Mutating a minibinder against a bacterial TIR domain-containing protein

The target is a TIR domain-containing protein from Pseudomonadota.

Target sequence: MAESLFRIQTRTQFHEALLAAIEEAAYGGWPELRLCDGDYADWPLGDRRFVAALERWVTSRRRLVLLASTFDDVARRHARWVAWRKPWSHVVECRVNEEASELPCLLHAPGNLHLELVDRTTYRGTVSRERSDLVRGREIFDAVLQRSMPAFPATTAGL

Starting binder sequence: NQEENLIKAIIYNIFRLEELIYLYRKYKKEGKKKKAEEAFEDIIKVLDAIEVFIEQLKEALKQ

This is the structural model for those sequences.
Amino acid sequence: MAESLFRIQTRTQFHEALLAAIEEAAYGGWPELRLCDGDYADWPLGDRRFVAALERWVTSRRRLVLLASTFDDVARRHARWVAWRKPWSHVVECRVNEEASELPCLLHAPGNLHLELVDRTTYRGTVSRERSDLVRGREIFDAVLQRSMPAFPATTAGL
Amino acid sequence: NQEENLIKAIIYNIFRLEELIYLYRKYKKEGKKKKAEEAFEDIIKVLDAIEVFIEQLKEALKQ
């Protein structure tokens, strides 16, 4: 019986939870992954294992959405991810939301999984498959998405 | 242009590397094992990012 709720308490647990979510998405053929964070600076986006998991997950029928306040750190820190997503510009959508004072830190797979940090500085958060969390997670993401604009186009390498 | 942006990214990461090496040494001296471990992990990630950007710069210079 799969655990419906798991707590994140460290940076390592956060990184491994993100990787595990992408691996599960690849195994399960999940059609959509949604990410949100102010800057992704401390995310494992550019890590070899993380990009390899995305490569196993991605097909032309998938959708990956990244919401952020800025993509500067993605462009400067996560070189492997930036290179990886170039042929996938029809799958990967990057968007900026500058209206919110602080963006939530989350990974949401509609109908499947919601991963969220409640405290970015201590890496405290949860990974949940409970229906109430999946509904809440979708609503949180949709609210931020609604007031976002396209950003970080693949053809300019992040300029 | 692409070359200039790649150079800027490399320079950015070189400064990050210097800062992270300083922090690693500081945390080790202070006995802060968890913070030192995280700094070391970040050093490895920065070196990997620099390598990727250098590969991209080499390709850009072939044009």

Every structure and binding effect described here is a computational prediction, not a measurement.

1. Q: What do N5D, Y12H and E38V do to the binder? N5 rests against target L159, Y12 lies on target R76 and R77 and hydrogen-bonds to the latter, and E38 meets target R11 through packing and a backbone hydrogen bond. A: Predicted affinity decreases sharply, and the starting design remains the parent sequence. The variant cannot be placed reliably, so no single mutation can be blamed.

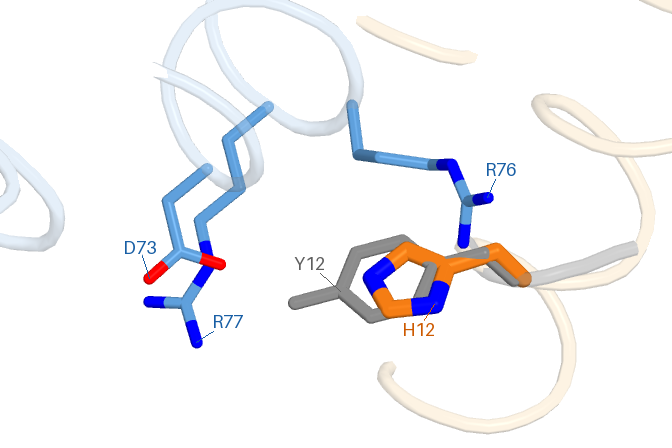
Y12H near target D73, R76 and R77, with the old side chain gray, the new one orange and target residues blue. These views use one predicted model apiece and draw its polar contacts as dashes; the text goes by what most predictions agree on, which may be fewer bonds.

2. Q: How do E38W and K45E fare? Binder E38 touches target R11, while K45 forms a salt bridge with target D47 but sits near the like-charged R11. A: The pair ranks far worse and is dropped. W38 still leans on R11 without the backbone hydrogen bond, and E45 only grazes D47. A new salt bridge from binder E51 to target R48 apparently cannot compensate.

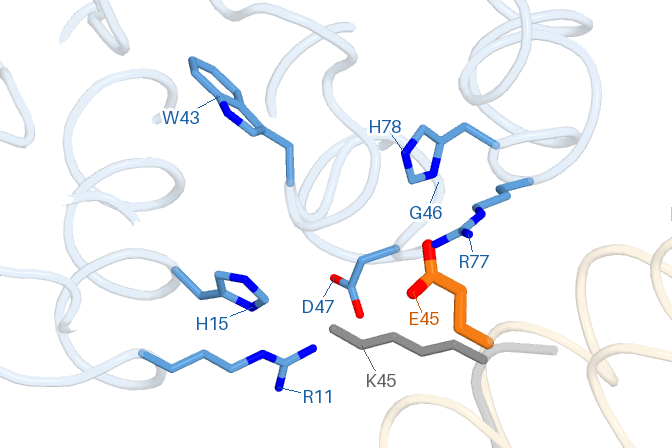
K45E with target residues including R11, D47 and R77.

3. Q: What about R16Y, D42E and A49L? Binder R16 lies against target R77 despite their shared charge, binder D42 pairs with target R11, and A49 brushes target R77 and A79. A: Predicted affinity is much lower, so the parent sequence stays. With no dependable model of the complex, the cause is unresolved.

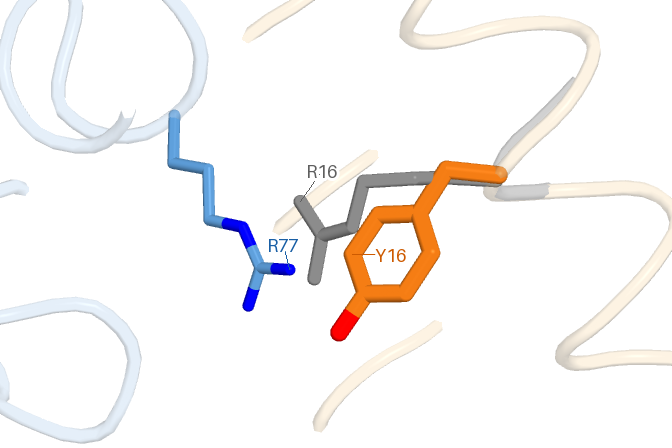
R16Y beside target R77, laid onto the earlier design's pose.

4. Q: What follows from Y12K and D48Y? Binder Y12 covers target R76 and R77, and D48 makes salt bridges to target R48 and R80. A: This is predicted to weaken binding greatly and is not kept. The binder's position becomes uncertain. Adding a positive charge and removing a negative one plausibly suits this arginine-rich surface poorly.

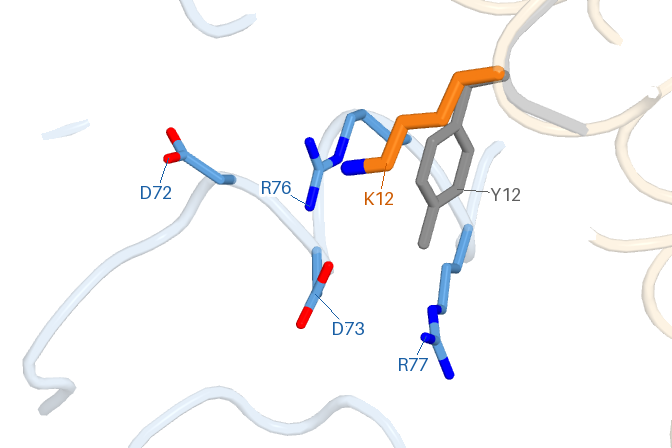
Y12K near target D73, R76 and R77, laid onto the earlier design's pose.

5. Q: How does the binder respond to E41D and F53L? E41 forms a salt bridge with target R11, and F53 sits against target R76 and A79. A: Predicted affinity is about the same, and the parent sequence stands. The shorter D41 hardly reaches R11, and L53 keeps only A79, suggesting that neither lost contact is essential.

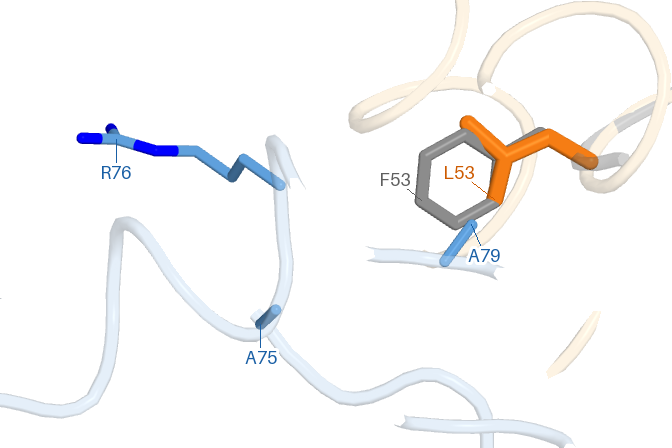
F53L with target A75, R76 and A79.

6. Q: What happens with D42W and Q56N? Binder D42 is salt-bridged to target R11, while Q56 skims target A79 and A83. A: The variant ranks far worse and is discarded. No trustworthy arrangement emerges. Replacing a small acid with a bulky, neutral ring beside R11 is a plausible cause, though Q56N may contribute.

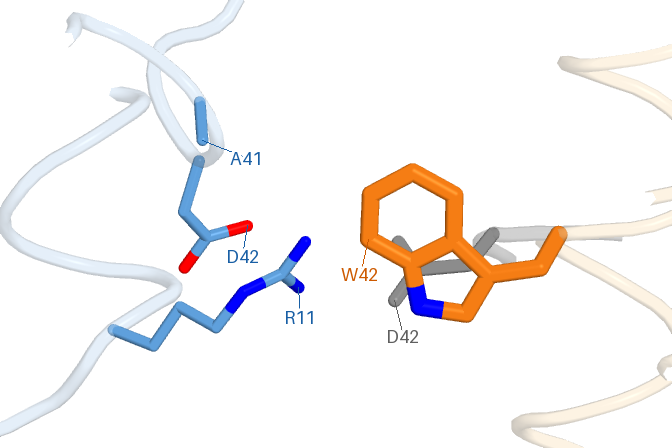
D42W with target R11, A41 and D42.

7. Q: Where do Y12W and A49N lead? Binder Y12 contacts target R76 and R77, with a hydrogen bond to R77, and A49 lightly touches target R77 and A79. A: Predicted affinity increases, and this becomes the parent sequence. W12 lies on both arginines without the hydrogen bond, and binder R16 no longer rests on R77. N49 now does, and also hydrogen-bonds to the backbone of R76 and A79. A broad ring suits arginine's flat end and an amide suits exposed backbone, so either mutation could help.

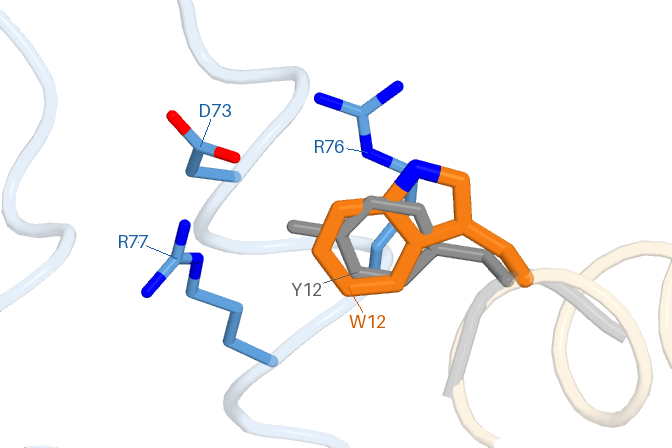
Y12W with target D73, R76 and R77.

8. Q: What is the effect of N5L and V52W? In the parent sequence, N5 touches target L159 and hydrogen-bonds to its backbone, while V52 sits on target A79 and R80. A: Predicted affinity drops steeply, so neither is retained. L5 scarcely meets L159, and W52 extends to target A83. Binder N49 trades its earlier contacts for a hydrogen bond to the R77 backbone, hinting that the large ring disturbs the nearby fit.

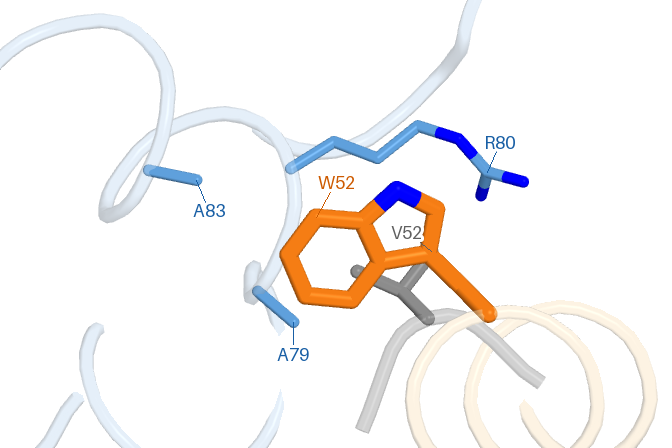
V52W with target A79, R80 and A83.

9. Q: How do A9L and E38Y compare? Binder A9 has no steady target contact, and E38 lies against target R11 with a backbone hydrogen bond. A: They are predicted to strengthen binding, and both join the parent sequence. L9 reaches target R76. Y38 keeps the R11 contacts, adds a hydrogen bond to the R11 backbone and meets target Y123. Both cover more surface, which probably helps, but their shares cannot be separated.

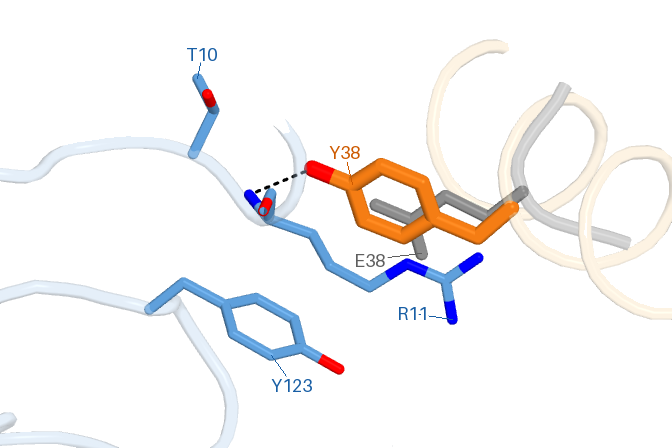
E38Y with target T10, R11 and Y123.

10. Q: What comes of E18M, K45A and F53L? Binder E18 has no regular partner on the target, K45 pairs with target D47, and F53 contacts target R76 and A79. A: Predicted affinity is higher, and all three carry forward. Neither M18 nor A45 holds a steady contact, and L53 touches only A79. The contacts do not explain the gain, although removing a lysine near an arginine-rich surface might matter.

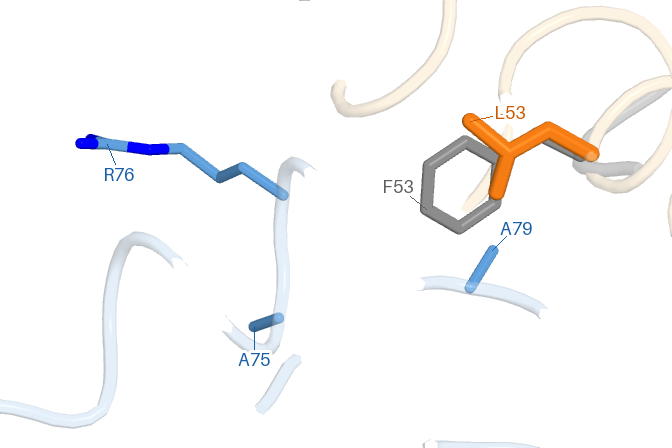
F53L beside target A75, R76 and A79.

11. Q: What do N13Q and Y38L bring? Binder N13 hydrogen-bonds to the target R76 backbone, and Y38 engages target R11 and Y123. A: The variant ranks worse, leaving the parent sequence unchanged. Q13 keeps its bond, but L38 loses Y123 and the bond to the R11 backbone. Binder R16 also replaces W12 against target R77. The cost could arise at either site.

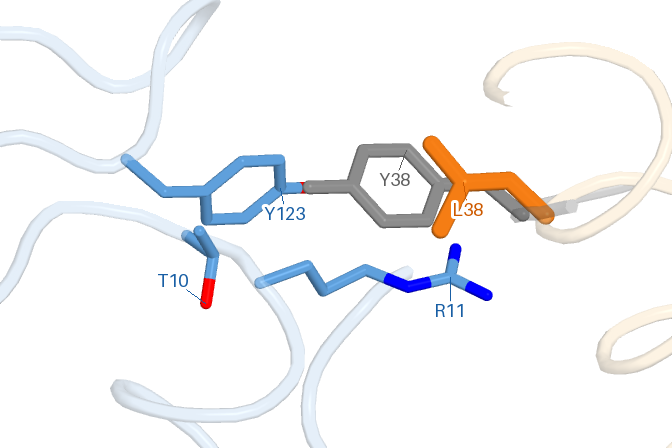
Y38L with target T10, R11 and Y123.

12. Q: How do D42E and L53I turn out? Binder D42 bridges to target R11 while sitting near the target's own D42, and L53 touches target A79. A: Predicted affinity decreases, and the pair is set aside. I53 keeps A79, but E42 switches from R11 to target R77 and stays near the like charge. Binder Y38 loses its own backbone's hydrogen bond to R11, while N49 gains one to the R77 backbone. The longer acid may loosen the hold on R11.

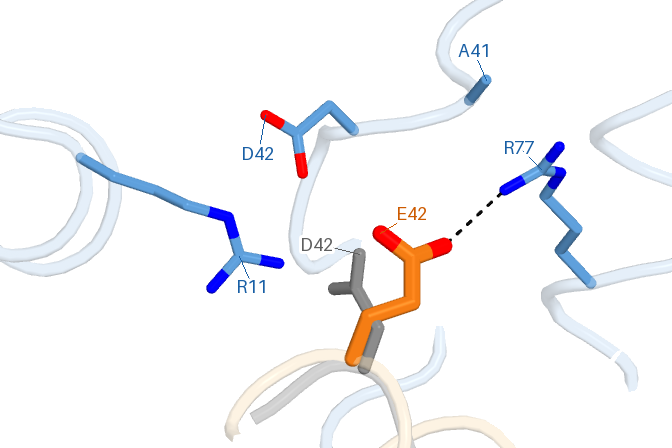
D42E with target R11, A41, D42 and R77.

13. Q: What results from Y38Q and N49H? Binder Y38 contacts target R11 and Y123, while N49 lies on target R77 and bonds to the backbone of R76 and A79. A: Predicted affinity is far lower, and neither is adopted. Q38 loses Y123 and one hydrogen bond to R11. H49 gains contacts, bonding to the target backbone from R76 through A79. Its ring may fit awkwardly, but the contacts alone do not account for so large a fall.

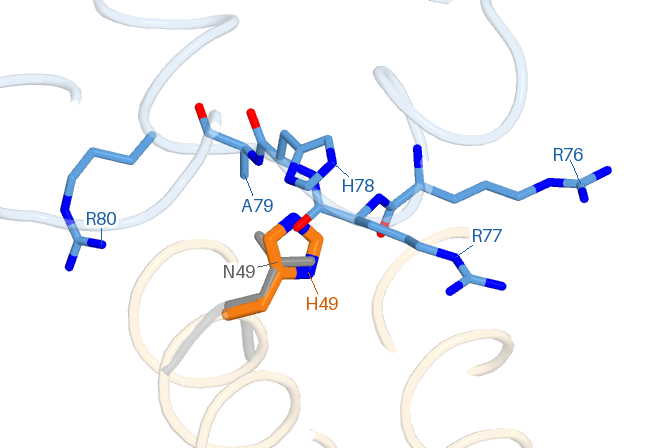
N49H with target R76, R77, H78, A79 and R80.

14. Q: What changes with R16Q and N49D? Binder R16 sits near the like-charged target R77, and N49 hydrogen-bonds to the backbone of target R76 and A79. A: The pair is predicted to weaken binding substantially, so the parent sequence holds. The complex cannot be modelled reliably. Aspartate lacks asparagine's ability to donate hydrogen bonds to backbone carbonyls, which may outweigh any relief of repulsion at position 16.

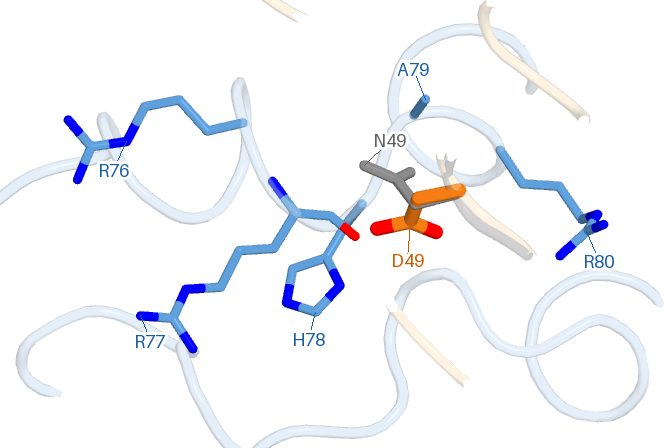
N49D near target R76 through R80, laid onto the earlier design's pose.

15. Q: How does the design take D48K and L53A? Binder D48 forms a salt bridge with target R80, and L53 rests on target A79. A: It ranks far worse, and both are rejected. No convincing placement is found. Lysine would put a positive charge by R80, and alanine would offer A79 less surface, so both are suspects.

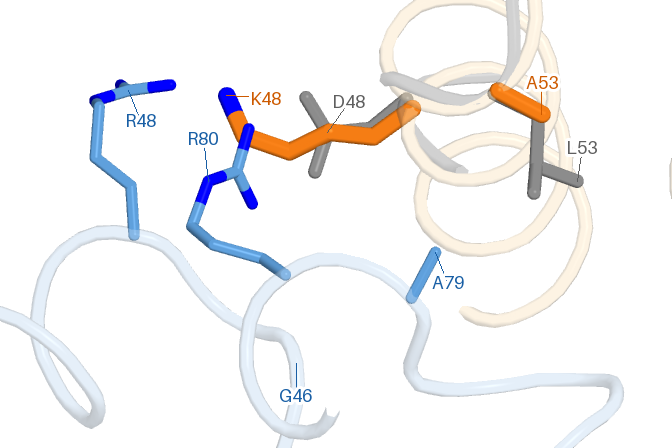
D48K and L53A near target G46, R48, A79 and R80, laid onto the earlier design's pose.

16. Q: What about L9A, N49A and K58E? Binder L9 touches target R76, N49 engages target R76, R77 and A79, and K58 has no steady contact. A: Predicted affinity falls a long way, and the parent sequence is retained. A9 and E58 make no lasting contact, and A49 only brushes R77 and A79. Losing the L9 packing and N49 hydrogen bonds together is the likely reason.

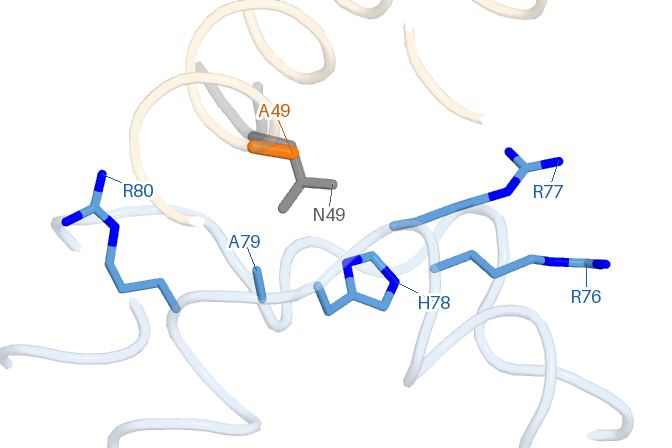
N49A with target R76, R77, H78, A79 and R80.

17. Q: What do A45D and V46T do? Neither binder residue touches the target consistently. A: Predicted affinity is essentially unchanged, and they are not carried forward. D45 and T46 also stay clear of the target, which probably explains the tolerance. An acid at 45 is thus unlikely to explain round 2 by itself.

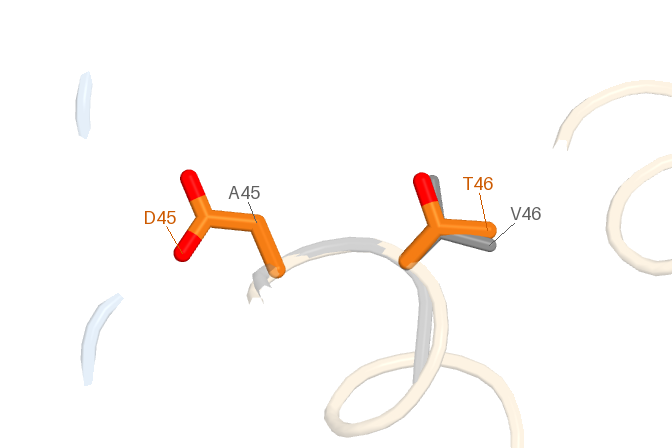
A45D and V46T, with no target residue close enough to be drawn.

18. Q: How do Y38N and E41D fare? Binder Y38 engages target R11 and Y123, and E41 is salt-bridged to R11. A: The variant ranks about the same, and the parent sequence stays. N38 keeps its packing and its own backbone's hydrogen bond to R11, while D41 just grazes target R11 and T12. Tyrosine's extra contacts and the E41 salt bridge therefore seem dispensable here.

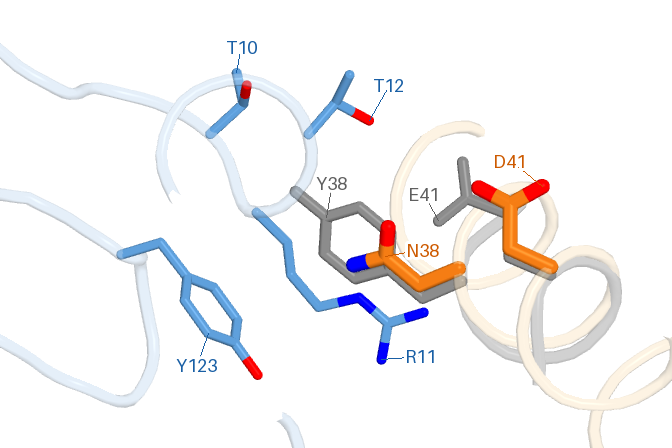
Y38N and E41D with target T10, R11, T12 and Y123.

The best design is the one from round 10. It carries A9L, Y12W, E18M, E38Y, K45A, A49N and F53L, has a confidently modelled interface and ranks far better than the start.

Final binder sequence: NQEENLIKLIIWNIFRLMELIYLYRKYKKEGKKKKAEYAFEDIIAVLDNIEVLIEQLKEALKQ

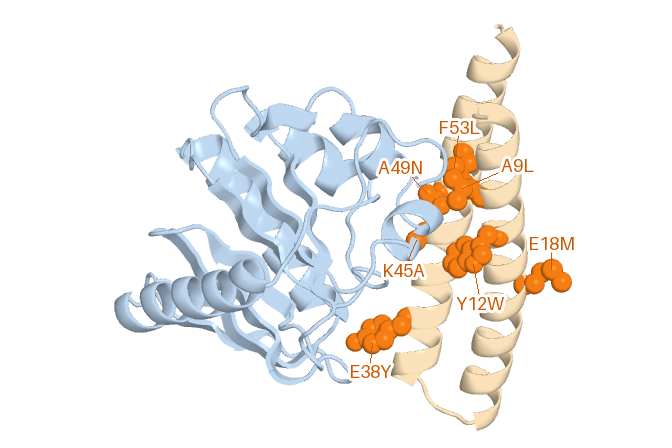
The final complex, with the target pale blue, the binder pale orange and side chains that differ from the start as orange spheres.

What does this target want from a binder? Mutations always came in groups, so each preference is an inference. Around target R76 through R80, the predictions favor leucine at binder position 9 and a broad aromatic ring at 12 in the first helix, with N13 bonding to the target backbone. In the second helix, they favor asparagine at 49 for backbone hydrogen bonds, an acid at 48 facing R80, and moderate hydrophobic side chains, V52 and L53, over A79.

Around target R11, the predictions favor aspartate at binder position 42 and tyrosine at 38, although asparagine at 38 does about as well alongside D41. Positions 41, 45 and 46 appear more forgiving.

The predictions argue against lysine at binder position 12 or 48, a longer or bulkier residue at 42, tryptophan at 52, and leucine, histidine, aspartate or alanine in place of N49. They also give no support for replacing binder R16, despite its like-charged neighbor on the target.